Student: The target is the ribosomal silencing factor RsfS from Tissierellia, paired with a 91-residue minibinder. What is the site like?

Target sequence: MEKVELTGKLKIIDQSAEAKGGADIQVLDIRQMTSIADYFVIVSGNSTPQLNAIAEEIEDNMAEAGYETYHHEGNGMSRWIVLDYGDIIVHIFHREMREFYNLERLWTQDFKEETE

Starting binder: MSQAERVRALTRRGIKLVKKGRKELKRVYGDKPLTSRETYIYLAGYIAKKLEGENPKDFFIAFLFVISGAFRLKLRGIPIDEKNLRKILFN

Predicted structure:
Amino acid sequence: MEKVELTGKLKIIDQSAEAKGGADIQVLDIRQMTSIADYFVIVSGNSTPQLNAIAEEIEDNMAEAGYETYHHEGNGMSRWIVLDYGDIIVHIFHREMREFYNLERLWTQDFKEETE
Amino acid sequence: MSQAERVRALTRRGIKLVKKGRKELKRVYGDKPLTSRETYIYLAGYIAKKLEGENPKDFFIAFLFVISGAFRLKLRGIPIDEKNLRKILFN
């Protein structure tokens, strides 16, 4: 599989996340899967301050390039931040939340069924 | 079936499950924003349980589609339901 070449907005987002220690950065071309956007960018961080720092750096550098953030949802304390740029949606997760999608963890965490 | 087709199918199923999951979440925790930690964890677990056996990566992507669509609907003041989620995610 060929890697997605990072230009324009994607390059700014990638470099901004790396500058603040973002890890496991994935750029997903979703154009053939949904009409919501062209790309997801998925980034991991290790702490509340780091998640906030990643989001702020992306927003600051995107704004300097003329790209307004349409929607910012979440924060480092919620362990999941979403930045919406229209054609690109950035998801910033605490590393522990990203591991959340391991099936074993989904069945053993605070997701236990309540009373029937 | 391609990954794109699998993800689209899982997304359609996830959209239908959002209504049921939110009803169950409301029963257990009351109304909470879709993006709160408890909402995220509960809906992900509910959908994962209903989609048991699916590839975790495909599930994760489909779940992000559903949640991202919900955030966009919320931003626009449009009710979050199956009809509107299908429209914003698939035209």
């Amino acid at each position: 599989m060929e890697k997605v070449e990072l230009t324009g907005k994607l390059k700014i987002i990638d470099q901004s996340a790396e500058a603040k220690g973002g890890a496991d950065i994935q750029v997903l071309d979703i154009r053939q899967m949904t009409s919501i956007a062209d790309y997801f960018v998925i980034v991991s961080g290790n702490s509340t301050p780091q998640l906030n720092a990643i989001a702020e750096e992306i927003e600051d550098n995107m704004a300097e390039a003329g790209y307004e953030t349409y929607h910012h949802e979440g924060n480092g304390m919620s362990r999941w931040i979403v930045l919406d740029y229209g054609d690109i949606i950035v998801h910033i997760f605490h590393r522990e939340m990203r591991e959340f999608y391991n099936l074993e963890r989904l069945w053993t965490q605070d997701f236990k069924e309540e009373t029937e | 079936m391609s990954q794109a087709e699998r993800v689209r199918a899982l997304t359609r199923r996830g959209i239908k499950l959002v209504k049921k999951g939110r009803k169950e979440l409301k029963r257990v925790y009351g109304d909470k924003p879709l993006t709160s930690r408890e909402t995220y964890i509960y809906l992900a677990g509910y959908i994962a349980k209903k989609l048991e056996g699916e590839n975790p990566k495909d599930f994760f992507i489909a779940f992000l589609f559903v949640i991202s669509g919900a955030f966009r609907l919320k931003l626009r003041g449009i009710p979050i339901d199956e009809k509107n989620l299908r429209k914003i995610l698939f035209n």

Tutor: It is a largely hydrophobic sheet face, including target F40, I42, W80 and F93, bordered by loops, helices and the acidic E73 and D84. The binder's third helix lies across it. All structures and effects here come from computation, not measurement. Each mutant is compared with the baseline, the best design so far.

Student: What does F60Y do in the binder?

Tutor: Predicted binding is about the same, so F60 stays. Either ring on helix 3 touches target I42 and Y101, but tyrosine trades F93 for F100 as the pose shifts. The added hydroxyl seems to offer nothing in this hydrophobic patch.

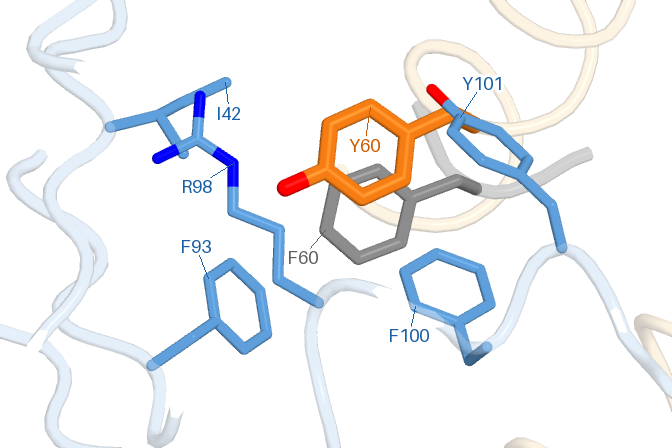
F60Y beside target I42, F93, F100 and Y101, with the old side chain gray, the new one orange and target residues blue. Dashes in these pictures mark polar contacts in a single prediction; the description keeps to bonds found in a majority of the models.

Student: And R37M?

Tutor: This mutant is predicted to bind better and becomes the baseline. On helix 2, arginine only grazes target S78. In a shifted pose, methionine lies against target E73, G74, S78 and W80, and its backbone hydrogen-bonds to E73. A flexible nonpolar chain probably suits the tryptophan's surroundings better than a charged one.

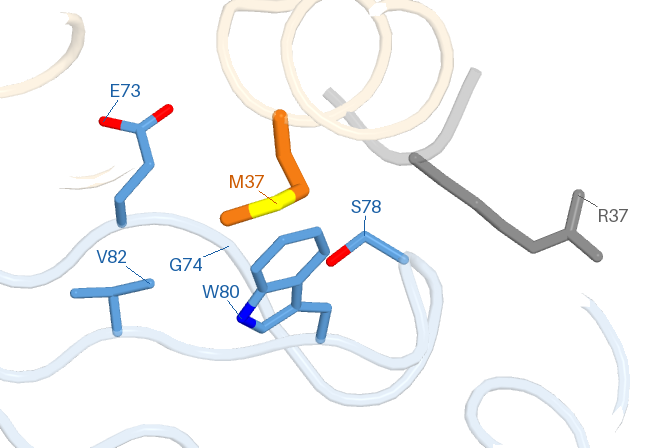
R37M near target E73, G74, S78 and W80, with the old binder overlaid on the new pose.

Student: What about Q3E?

Tutor: It makes no real difference to predicted binding and is not kept. Glutamine and glutamate on helix 1 both touch target M33, a contact apparently indifferent to their charge.

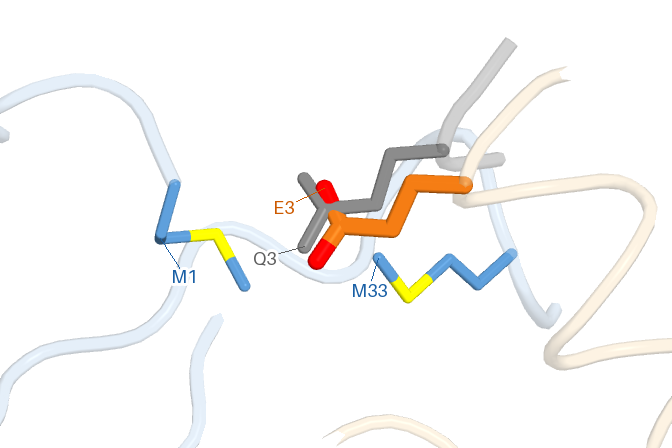
Q3E with target M1 and M33.

Student: How does M37I+R72L fare?

Tutor: The pair is predicted to bind worse and is dropped. Isoleucine keeps target G74, S78 and W80 but loses E73. On helix 3, R72 forms a salt bridge with target D84 and hydrogen-bonds to the backbones of I36 and G86, whereas leucine merely rests against I36 and D84. Losing those polar bonds is a plausible cost, though neither mutation is tested alone.

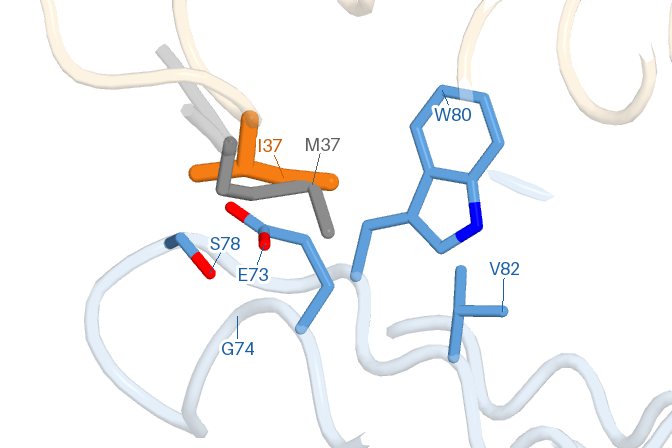
M37I among target E73, G74, S78 and W80.

Student: What happens with R8E?

Tutor: Expected binding holds level, and R8 remains. This helix 1 arginine touches target M33 and hydrogen-bonds to the backbone of Q32, while glutamate finds no lasting partner. Those contacts therefore seem dispensable.

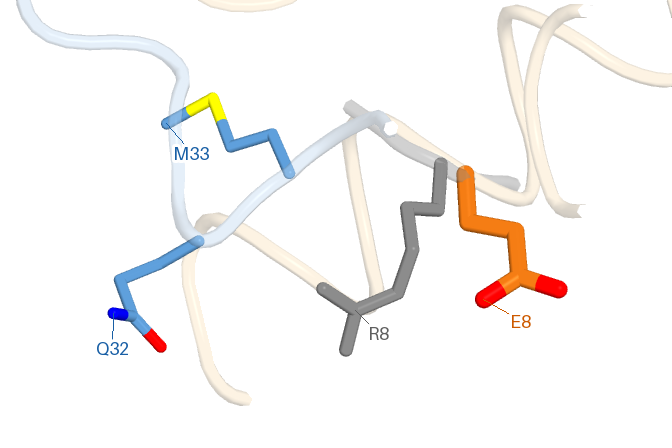
R8E next to target Q32 and M33.

Student: And F65I?

Tutor: Better binding is predicted, so it joins the baseline. Phenylalanine on helix 3 contacts target I30, M33, T34 and F40. Isoleucine keeps only T34 and F40, while binder I88 gains target I36. The smaller side chain may let the binder settle against this loop, so touching more residues need not mean fitting better.

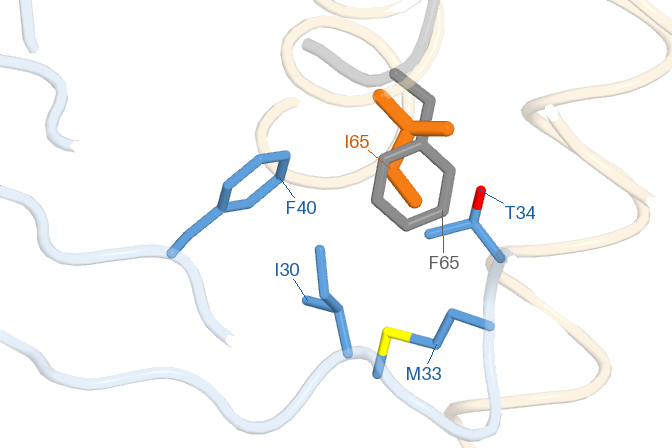
F65I with target I30, M33, T34 and F40.

Student: What does Y42M do?

Tutor: The prediction hardly moves, so Y42 stays. Methionine on helix 2 keeps tyrosine's contact with target W107 and adds F111, while binder L25 also reaches W107. Extra contact toward the target's C-terminus appears to count for little.

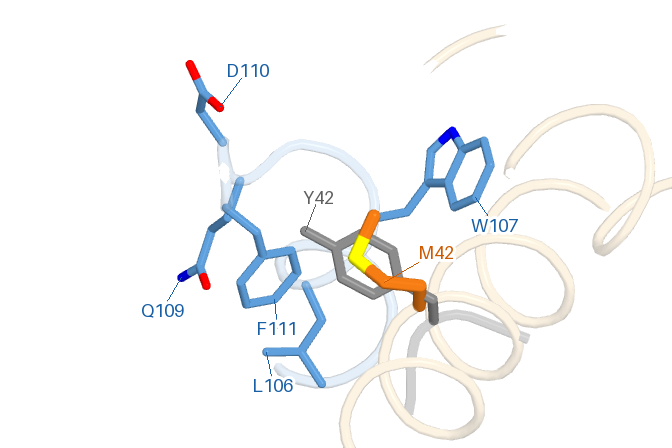
Y42M near target L106, W107 and F111.

Student: How about F71M?

Tutor: It is predicted to bind better and is carried forward. Both side chains on helix 3 meet target E73 and V82, and binder Y40 now reaches E73 too. Methionine may adapt to this spot more easily than a rigid ring, although its unchanged partners leave the reason uncertain.

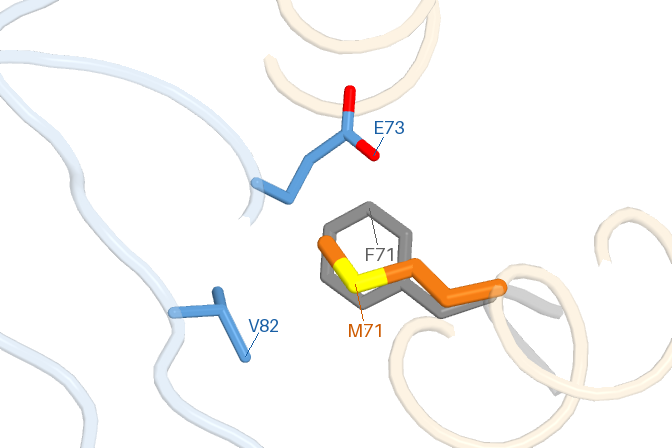
F71M against target E73 and V82.

Student: And L75H?

Tutor: Modelled binding is essentially unchanged, and leucine stays. On helix 3, it touches target H71. Histidine adds hydrogen bonds to H71 and the backbone of Y70, but binder F60 loses target F93 and binder L64 loses target W80. The gains and losses may cancel.

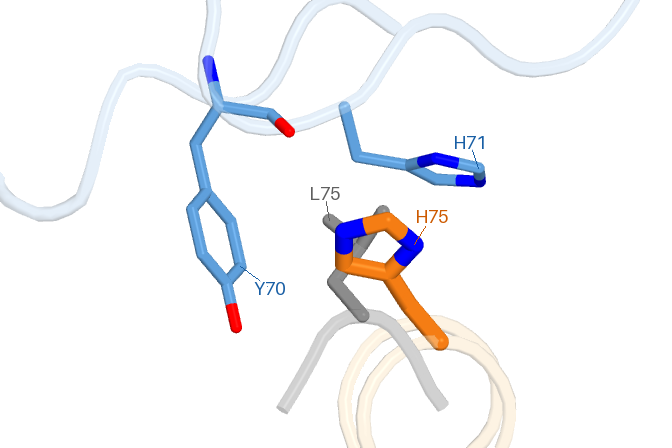
L75H beside target Y70 and H71.

Student: What comes of G45P+L75R?

Tutor: Predicted binding is worse, so neither is kept. Arginine retains leucine's contact with target H71. Position 45 only brushes the target either way, but nearby binder I41 loses its backbone hydrogen bond to target Y101, and binder A44 and L64 lose target W80. Proline lacks the amide hydrogen a helix needs and may distort helix 2, though the pair does not isolate it.

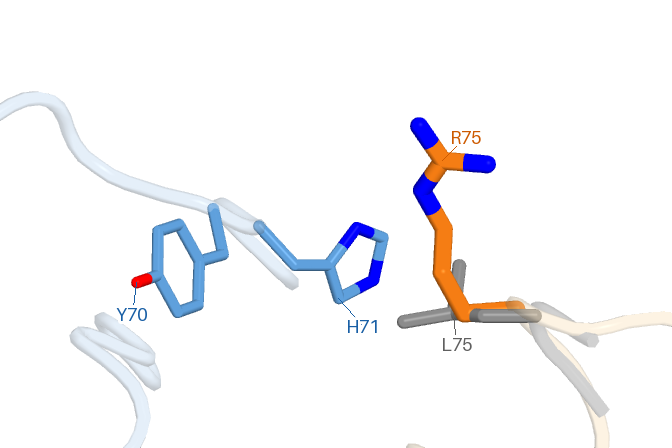
L75R beside target Y70 and H71.

Student: And S68E+L75K?

Tutor: This mutant is expected to bind much like the baseline, which stands. On helix 3, glutamate exchanges serine's contact with target F40 for I89 and sits near the like-charged D84. Lysine touches target Y70 as well as H71. Any repulsion seems mild or offset.

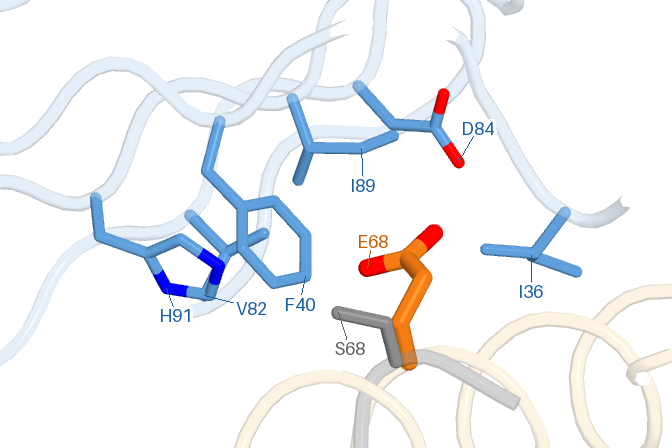
S68E among target F40, D84, I89 and H91.

Student: What about I88M?

Tutor: No clear change is predicted, so I88 remains. Methionine on helix 4 loses contact with target I36 but preserves the hydrogen bond to S35. That bond uses the binder's backbone, which may explain the tolerance.

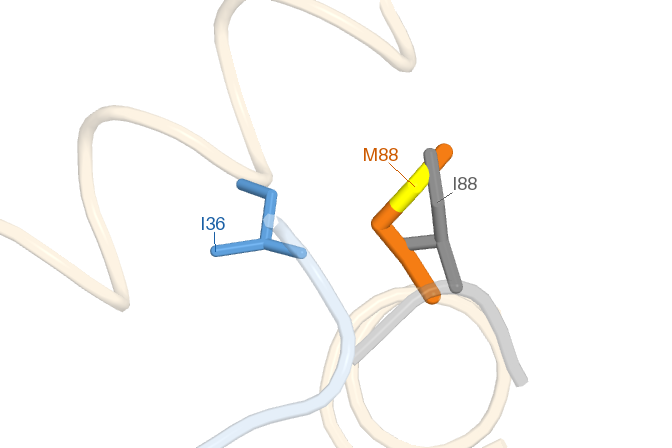
I88M near target I36.

Student: How does K57P fare?

Tutor: It comes out about even in predicted binding and is left aside. Neither residue holds a stable contact with the target. Position 57 lies near the start of helix 3, where proline is probably easier to accommodate than deeper in a helix.

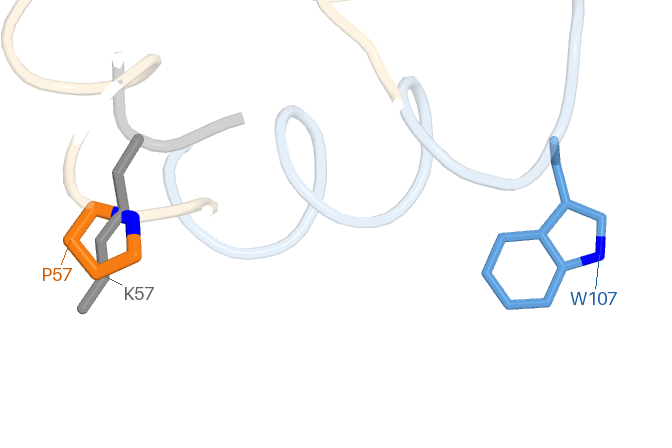
K57P with target W107.

Student: What does S68Y do?

Tutor: Computed binding stays similar, and serine is retained. Tyrosine keeps target F40, adds I36, D84 and I89, and hydrogen-bonds to D84. Meanwhile, binder R72 loses its salt bridge and its hydrogen bonds to the target backbone. The ring seems to substitute for arginine's interactions without a net gain.

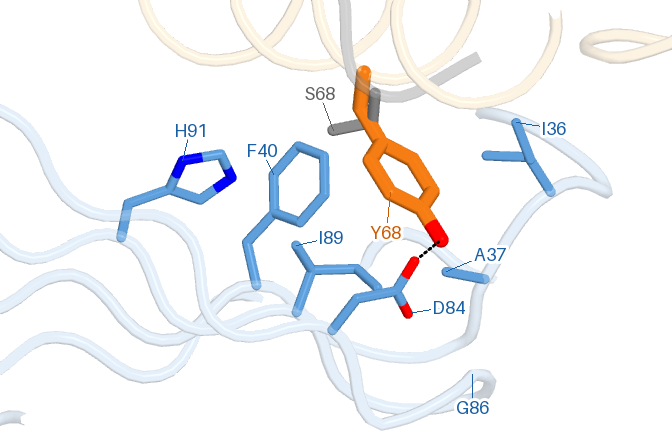
S68Y among target I36, F40, D84 and I89.

Student: And Y42F+F59A?

Tutor: Together they are predicted to bind better, and both enter the baseline. In this comparison, neither position 42 on helix 2 nor 59 on helix 3 has a persistent target contact before or after. The contacts do not explain the gain, and neither mutation can be credited alone.

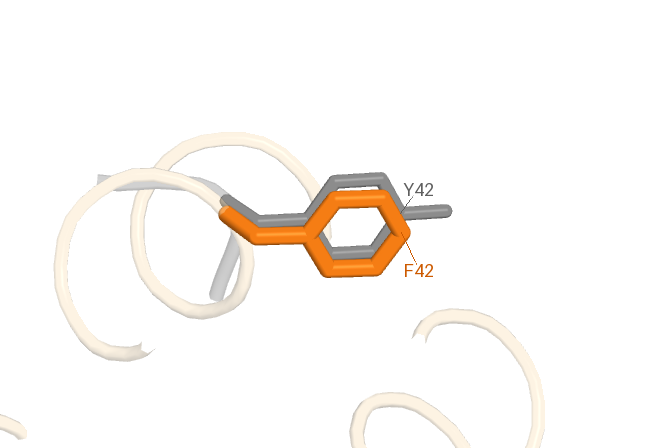
Y42F, with no target residue close enough to draw.

Student: What about F63L?

Tutor: Binding is predicted to be comparable, so F63 stays. Leucine on helix 3 gives up the ring's contact with target Y101. Binder L64 gains target I42 and binder S68 hydrogen-bonds to target H91, perhaps compensating.

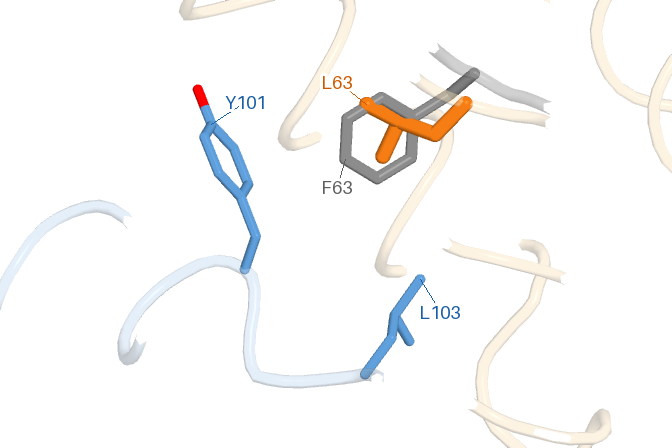
F63L near target Y101 and L103.

Student: And K57R?

Tutor: It leaves predicted binding about where it is and is not adopted. Lysine scarcely reaches target L28, whereas arginine hydrogen-bonds to target Q26. Competition from water may make such a bond worth little.

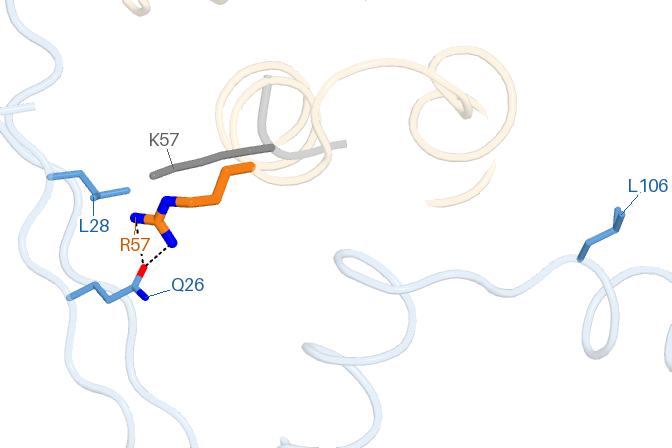
K57R with target Q26, L28 and L106.

Student: Which design is best overall?

Tutor: The one carrying R37M+Y42F+F59A+F65I+F71M. It is predicted to bind far better than the start, and its interface is modelled with confidence.

Final binder: MSQAERVRALTRRGIKLVKKGRKELKRVYGDKPLTSMETYIFLAGYIAKKLEGENPKDAFIAFLIVISGAMRLKLRGIPIDEKNLRKILFN

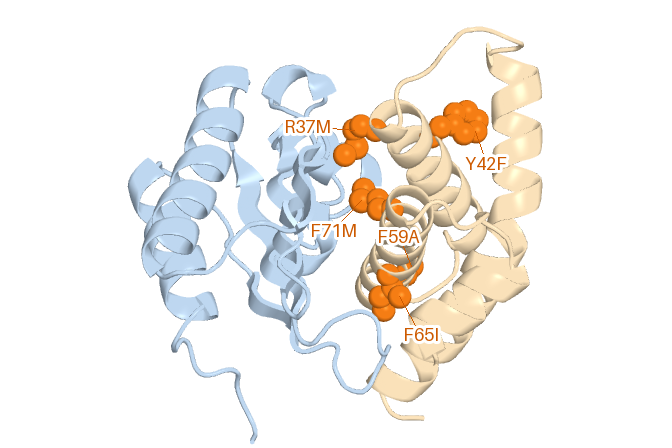
The final complex, with the target pale blue, the binder pale orange and side chains that differ from the start as orange spheres.

Student: So what does this target want from a binder?

Tutor: The predictions favor a hydrophobic helix 3 face, with binder F60, L64, I65 and I67 covering target F40, I42, W80 and F93. They prefer isoleucine at 65 and methionine at 71 to phenylalanine, and methionine to arginine at 37, beside target W80. F42 and A59 are favored as a pair.

Around that core, the favored design has binder R72 bonded to target D84 and nearby backbone, while the backbone of binder I88, L89 and N91 holds the target loop at S35. The predictions argue against combining isoleucine at 37 with leucine at 72, or proline at 45 with arginine at 75, and they give little reward for extra hydrogen bonds at the rim.